The target was endoribonuclease YbeY from Brachyspira, a member of a bacterial enzyme family involved in ribosomal RNA maturation.

Target sequence: MKNVNVFNNTDYDINLNIYRYFLSHAVKAANIDGEVNLVFSNDDYIRGLNKQFRNKDKATDVLTFPMGEANEGGDIVISYEWVLDRYSEDKIKMTVIKLIVHSILHLQGIHHNYTEKSLKKNYKRMRELYKKILEHIKGNYNNANKKDIKKDS

The site lay almost entirely on helices, where aromatic and aliphatic side chains sat among several lysines and an arginine. A 75-residue minibinder met it mainly through helix 4, with further contacts from helices 2 and 3.

Starting binder: MTYVEKLEEIVKDKDGSKIEDNLVKLFKELYDDPDLVFTEEDQKQIAKIQKKIEKSGNIAILVFFLAIFEFFLFD

A model of the two together, with the target as the first chain:
């Protein structure tokens, strides 16, 4: 079972349940084994992180901090304020979903390799990950091969 | 039938599994259409459909919808 946590570190009213639901499926579909934490923040908070860890004193939409090796989880920080300032209300949830998927690629170790400079290659990776997540949500994976050791003991 | 009309018909189904299957089929149609354009009116109708899904309380369908339409509305 993947351990995902979603935190609202803002005063905005954010429906965390949809993002927790999506993140839990995304982590499983991406085979990320470690803990993943998603934190919604304001611009000032993420700017402080960007300055401290990336030497850039400016706000951004998302920062991703892998924990150790690829697929071992990590932290995702999204500035909800950044998104609200740039997107209409009907696009906010879609934008957050996009930022989460982008961050999952980073946790898989993909984004750090700029020798892959094709935009088409990055687009394909996003598309393939979306497809895996949607299939995982659909729940039609291989029930006949269920190696259910879950036993909730 | 326009894509928005197809979307509206899909989300009216009471069987969530059928909604998911048909959204995946619609995603393929959208992806295969090189001339795809969502007008501002189309985007307003898509937003209305999103709010209906939000009110239904079906998180899985909402997440499916958001993931599919993010792909076409932001790039």
């Amino acid at each position: 079972m993947k351990n995902v946590n979603v935190f609202n570190n803002t005063d905005y009213d954010i429906n965390l349940n949809i993002y927790r639901y999506f993140l839990s499926h995304a982590v499983k579909a991406a085979n990320i084994d470690g803990e993943v934490n998603l934190v919604f923040s304001n611009d000032d908070y993420i700017r402080g992180l960007n300055k401290q860890f990336r030497n850039k004193d400016k706000a951004t939409d998302v920062l991703t901090f892998p924990m150790g090796e690829a697929n071992e989880g990590g932290d995702i920080v999204i500035s909800y304020e950044w998104v609200l300032d740039r997107y209409s209300e009907d696009k906010i949830k879609m934008t957050v979903i996009k930022l989460i998927v982008h961050s999952i690629l980073h946790l898989q170790g993909i984004h750090h390799n700029y020798t892959e400079k094709s935009l088409k290659k990055n687009y394909k990776r996003m598309r393939e990950l979306y497809k895996k997540i949607l299939e995982h949500i659909k729940g039609n994976y291989n029930n006949a091969n269920k190696k259910d050791i879950k036993k909730d003991s | 039938m326009t894509y928005v009309e197809k979307l509206e018909e899909i989300v009216k189904d009471k069987d969530g599994s059928k909604i998911e299957d048909n959204l995946v089929k619609l995603f393929k149609e959208l992806y295969d259409d090189p001339d795809l354009v969502f007008t501002e009116e189309d985007q307003k109708q898509i937003a209305k459909i999103q709010k209906k899904i939000e009110k239904s309380g079906n998180i899985a369908i909402l997440v499916f919808f958001l993931a599919i339409f993010e792909f076409f509305l932001f790039d």

All structures and changes in binding described here were computed, and none was measured.

## Round 1: E70R

Glu70, in binder helix 4, lay against the target's Met94, Lys98 and Tyr130 and hydrogen-bonded to the tyrosine. Introducing E70R gave a steep decline in predicted binding. The variant could not be placed reliably, but a long, positive side chain probably fitted poorly beside Lys98.

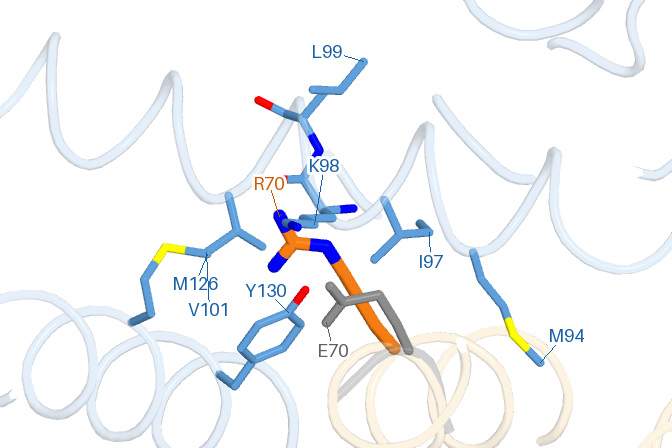
E70R laid onto the earlier pose, with the old side chain gray, the new one orange and target residues, including Met94, Lys98 and Tyr130, blue. These views use one predicted model apiece and draw its polar contacts as dashes; the description keeps to bonds found in a majority of the models.

## Round 2: D75W

Asp75, the binder's last residue, had no steady partner on the target. Next to the running best, the D75W variant was predicted to bind worse. Its pose was uncertain, so the cause stayed unclear, though the bulky indole may have been hard to accommodate.

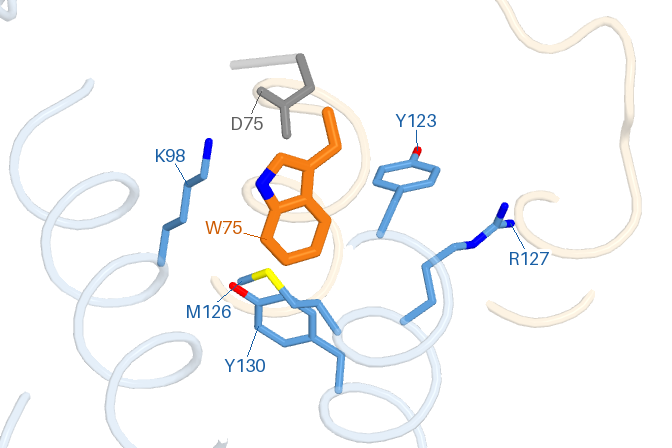
D75W with the target's Lys98, Tyr123, Arg127 and Tyr130.

## Round 3: L73F

Leu73, at the end of binder helix 4, rested on the target's Met94. L73F seemed to leave predicted affinity intact. The ring met the same methionine, while the binder's Phe74 lost contact with the target's Thr95. Either hydrophobic side chain apparently served to cover Met94.

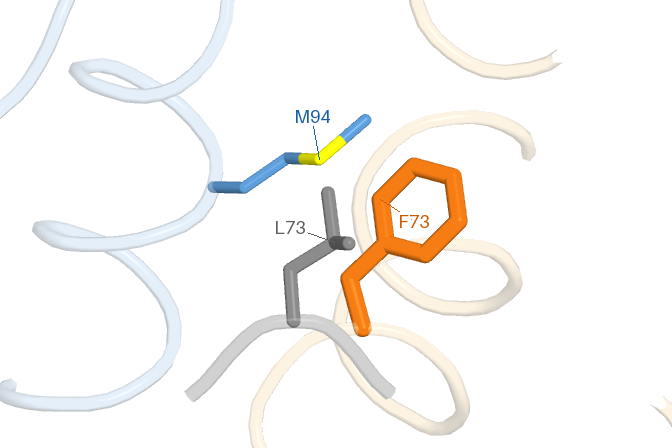
L73F with the target's Met94.

## Round 4: A67L

Ala67, in binder helix 4, touched the target's Tyr130. When placed in the running best, A67L seemed inconsequential for computed binding. Leucine kept that contact and also reached the target's Phe22, Ile133 and Leu134. There appeared to be room for it, but the contacts did not explain why the extra packing brought no gain.

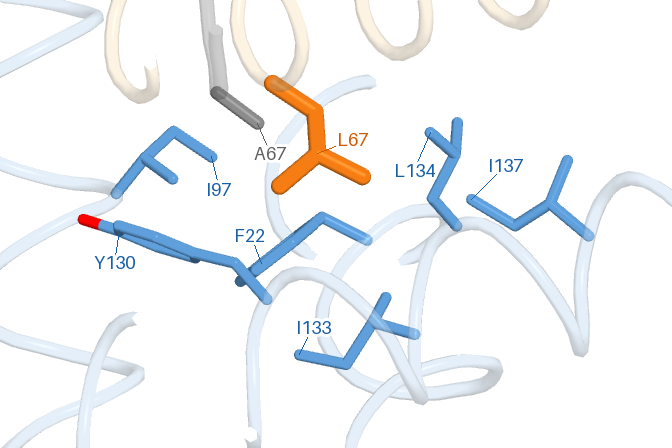
A67L with the target's Phe22, Tyr130, Ile133 and Leu134.

## Round 5: Y31Q

Tyr31, in binder helix 2, leaned on the target's Arg127. The binder with Y31Q roughly matched the running best in predicted binding. Glutamine only grazed the target's Lys131, which suggested that the ring's contact with the arginine was dispensable.

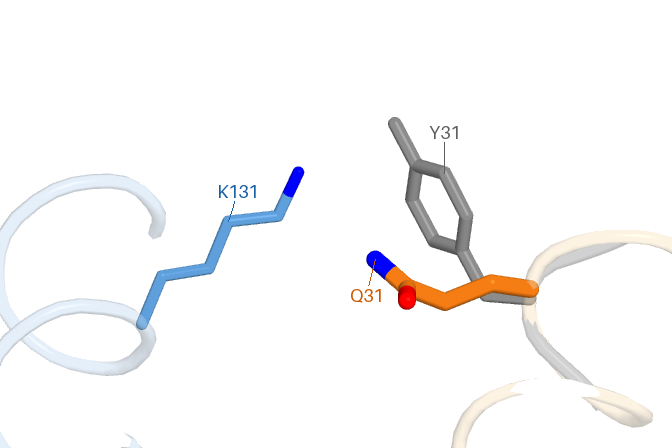
Y31Q with the target's Lys131, the old binder laid onto the new pose.

## Round 6: K28D

Lys28, in binder helix 2, made no lasting contact with the target. For the binder carrying K28D, the modelled association was strongly favored over the running best. Asp28 formed a salt bridge with the target's Lys131, and the binder's Ser17 gained a hydrogen bond to the target's Asn142. Reversing the charge probably turned repulsion from a basic patch into attraction. The swap was carried forward.

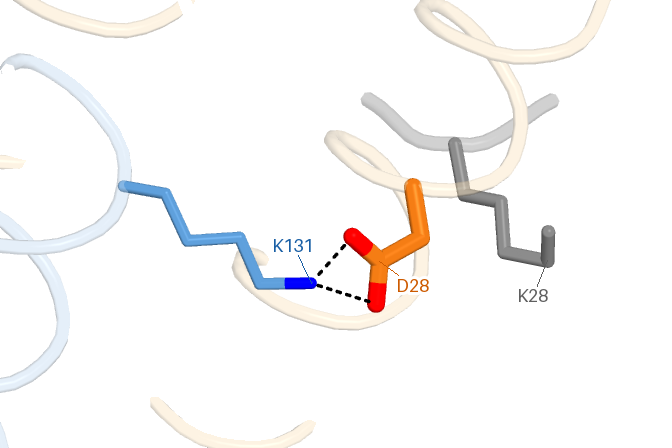
K28D with the target's Lys131.

## Round 7: E70S

In the new running best, the binder's Glu70 contacted the target's Met94 and Lys98 and hydrogen-bonded to its Tyr130. Introducing E70S brought a large improvement in predicted binding, and the swap was kept.

Serine preserved those interactions and added the target's Ile97. Elsewhere, the binder's Glu20 settled against the target's Lys138, while its Ser17 lost the hydrogen bond to the target's Asn142. A small hydroxyl probably satisfied Tyr130 without the cost of fitting a longer, charged group among largely nonpolar neighbors.

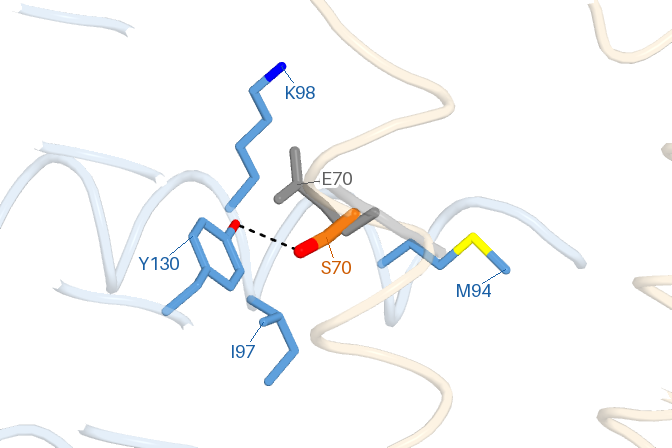
E70S with the target's Met94, Ile97, Lys98 and Tyr130.

## Round 8: F64W

Phe64, in binder helix 4, sat against the target's Leu134, Ile137 and Lys138. Next to the running best, the F64W variant was predicted to bind far worse. Tryptophan touched the same residues, so the contacts alone did not account for the drop. The larger ring may have strained a close fit.

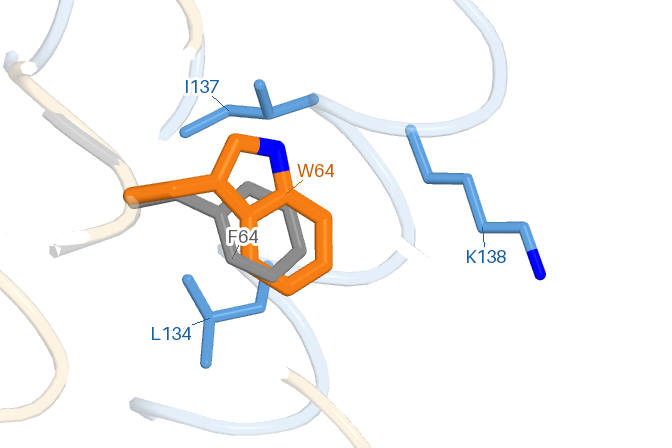
F64W with the target's Leu134, Ile137 and Lys138.

## Round 9: D75L

The binder's terminal Asp75 now just brushed the target's Lys98. D75L seemed to leave computed affinity much as it was. Leucine lay against the target's Tyr123 instead. This suggested that the earlier trouble with tryptophan came from its size or shape more than from losing the acid.

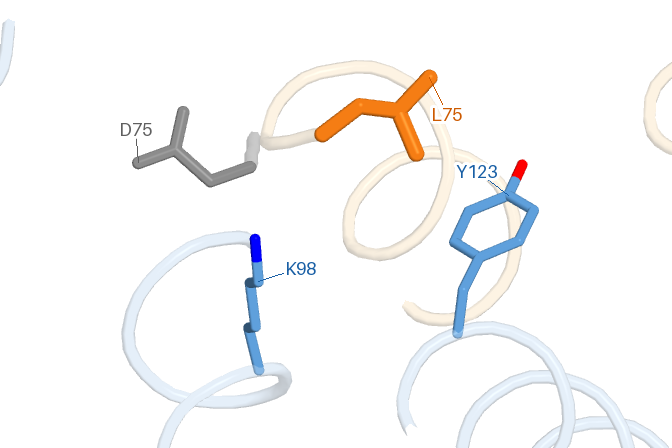
D75L with the target's Lys98 and Tyr123.

## Round 10: S17Y

Ser17, in binder helix 2, had no stable target contact at this stage. Placed in the running best, S17Y appeared highly unfavorable to predicted binding. No dependable pose emerged. One possibility was that tyrosine crowded the end of the target helix around Asn142, where serine had been small enough to fit.

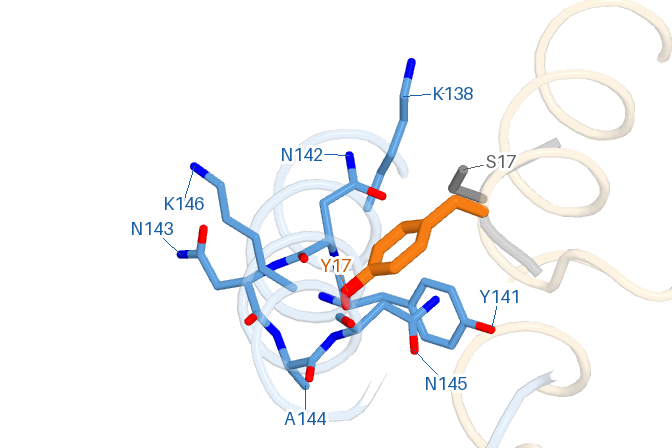
S17Y laid onto the earlier pose, with the target's Lys138, Tyr141 and Asn142.

## Round 11: S70M

The binder's Ser70 nestled among the target's Met94, Ile97 and Lys98 and hydrogen-bonded to its Tyr130. The binder with S70M was predicted to underperform the running best by a wide margin. Its placement was uncertain, but methionine lacked the hydroxyl and needed more space. Together with glutamate and arginine, it pointed to a position poorly suited to long side chains, whatever their charge.

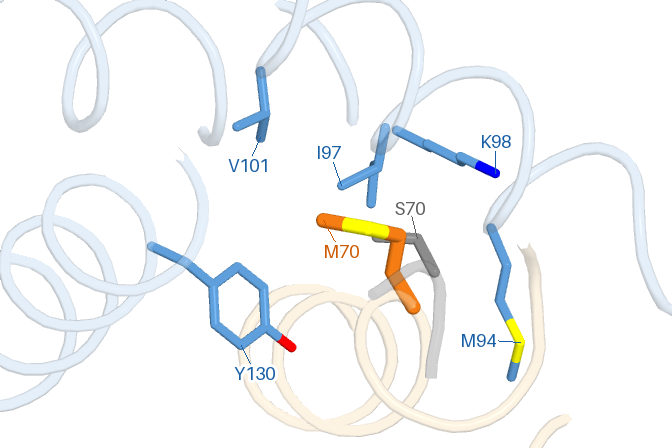
S70M with the target's Met94, Ile97, Lys98 and Tyr130.

## Round 12: E20L

Glu20, in binder helix 2, rested against the target's Lys138. For the binder carrying E20L, the computed association was favored over the running best, and the swap was carried forward.

Leucine contacted both Lys138 and Tyr141 of the target. The binder's Ser17 regained its hydrogen bond to the target's Asn142, and the binder's Leu66 met the target's Ile97. A nonpolar side chain probably suited the tyrosine ring and the lysine's hydrocarbon stem better than an acid did.

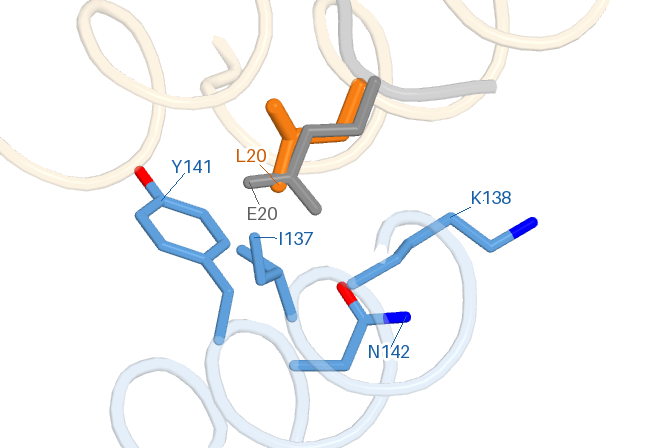
E20L with the target's Ile137, Lys138, Tyr141 and Asn142.

## Round 13: L20R

The binder's Leu20 spanned the target's Lys138 and Tyr141. Introducing L20R produced a decline in predicted binding. Arginine kept only Lys138, and the contacts just gained by the binder's Ser17 and Leu66 disappeared. Lost packing on the tyrosine was a likely cause, perhaps compounded by a positive charge next to the lysine.

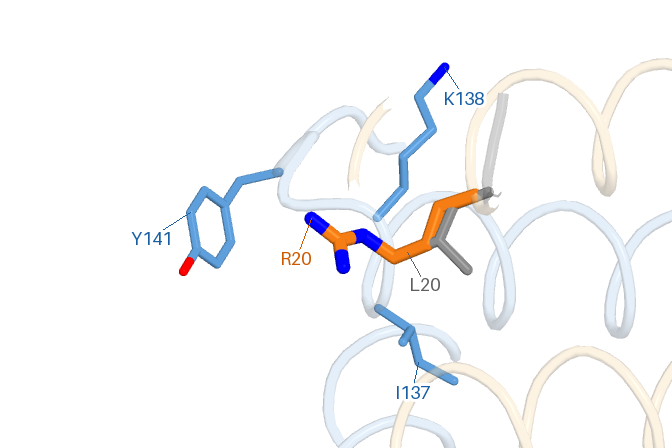
L20R with the target's Ile137, Lys138 and Tyr141.

## Round 14: F27D

Phe27, in binder helix 2, covered the target's Arg127, Tyr130, Lys131 and Leu134. Next to the running best, the F27D variant was expected to bind about equally well. Aspartate formed salt bridges with Arg127 and Lys131. The binder's Phe65 also picked up the target's Met94, while the binder's Leu66 let go of the target's Ile97. Charge pairing may have offset the lost aromatic packing.

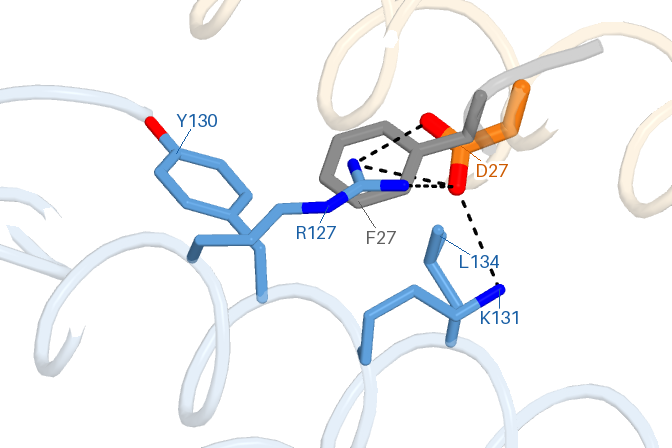
F27D with the target's Arg127, Tyr130, Lys131 and Leu134.

## Round 15: K51M

Lys51, in binder helix 3, had paired with the target's Glu89 at the start but had no steady partner in the running best. K51M seemed to leave modelled affinity intact. Methionine found no partner either, consistent with a position that contributed little.

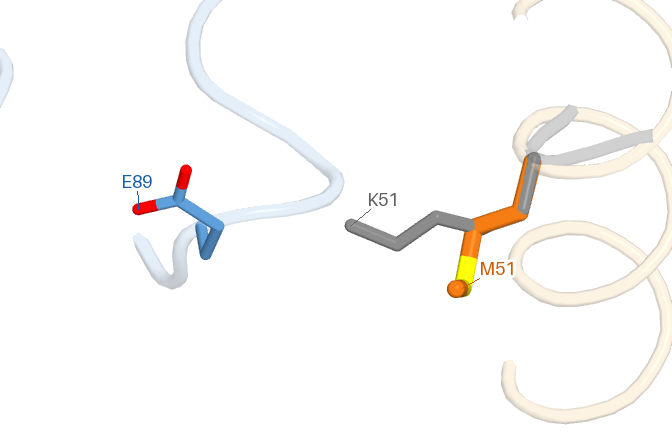
K51M with the target's Glu89.

## Round 16: F71V

Phe71, in binder helix 4, lay among the target's Tyr123, Met126, Arg127 and Tyr130. In the running best, F71V seemed to make little difference to predicted binding. Valine retained only Tyr130, while the binder's Asp32 gained a salt bridge to the target's Arg127. That pairing may have made up for the smaller contact surface.

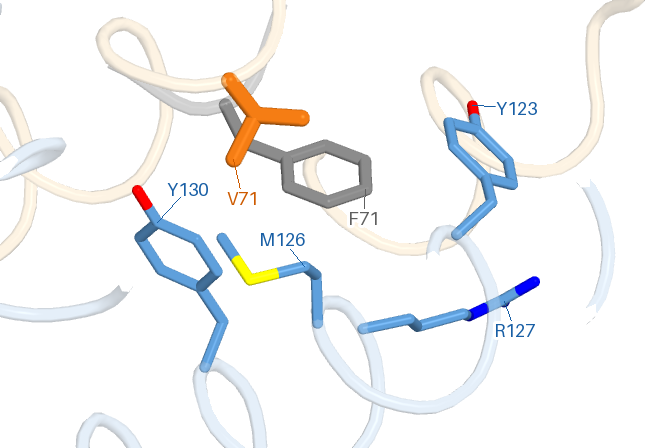
F71V with the target's Tyr123, Met126, Arg127 and Tyr130.

## Round 17: A47V

Ala47, in binder helix 3, touched the target's Asp90. The binder with A47V about matched the running best in computed binding. Valine met the same aspartate, which probably offered little to its extra nonpolar surface.

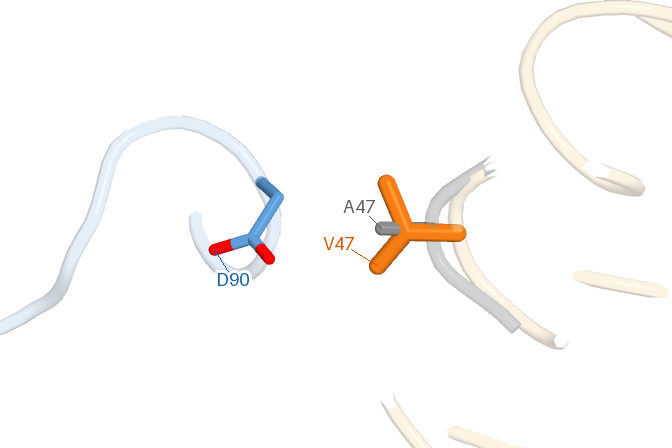
A47V with the target's Asp90.

## Round 18: A60E

Ala60, early in binder helix 4, sat on the target's Tyr141. For the binder carrying A60E, the predicted association was on par with the running best. Glutamate touched the target's Tyr21 as well as Tyr141. Any benefit may have been cancelled by the cost of partly shielding its charge from water.

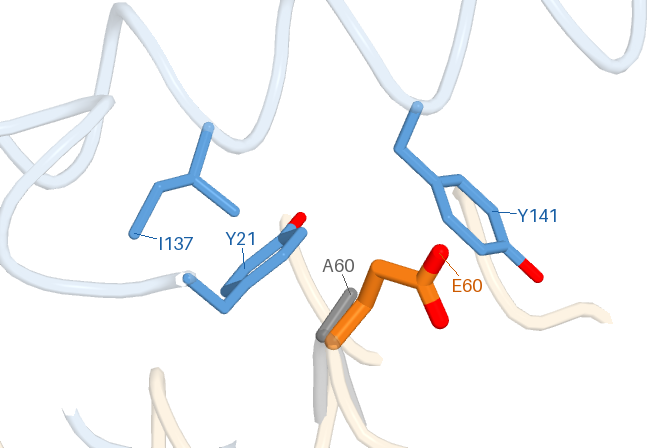
A60E with the target's Tyr21, Ile137 and Tyr141.

## The overall best

The best design carried K28D, E70S and E20L, and was predicted to bind far better than the start, with a confidently modelled interface.

Final binder: MTYVEKLEEIVKDKDGSKILDNLVKLFDELYDDPDLVFTEEDQKQIAKIQKKIEKSGNIAILVFFLAIFSFFLFD

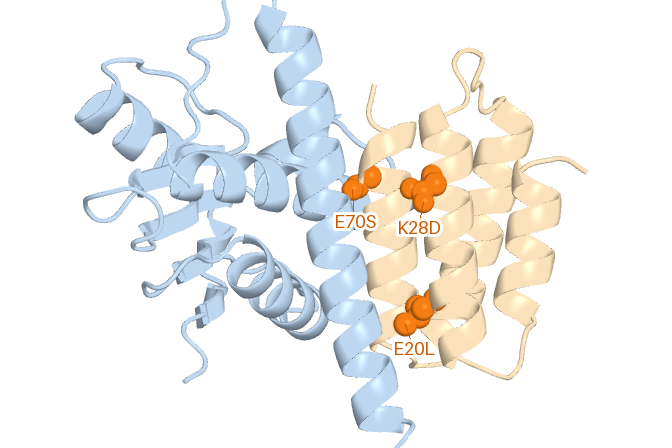
The final complex, with the target pale blue, the binder pale orange and the side chains that differ from the start as orange spheres.

## What the target wanted

The predictions favored a largely hydrophobic binder helix 4, with Ile59, Val63, Phe64, Leu66 and Phe69 covering the target's Ile18, Tyr21, Phe22, Met94, Ile97, Leu134 and Ile137. Of those binder positions only 64 was varied, and phenylalanine was strongly preferred to tryptophan. Within this face, position 70 did best with a small, neutral serine that hydrogen-bonded to the target's Tyr130.

On binder helix 2, they favored an acid at 28, which in the final model paired with the target's Arg127 and Lys131. They also favored a nonpolar leucine at 20 against the target's Lys138 and Tyr141, and a small serine at 17 near its Asn142. Binder positions 27, 31, 47, 51, 60, 67, 71 and 73 each tolerated the one swap tried, and added contacts alone did not ensure better predicted binding.

The binder changes to avoid, by these predictions, were long side chains at 70, positive charge at 20 or 28, tyrosine at 17, and tryptophan at 64 or 75.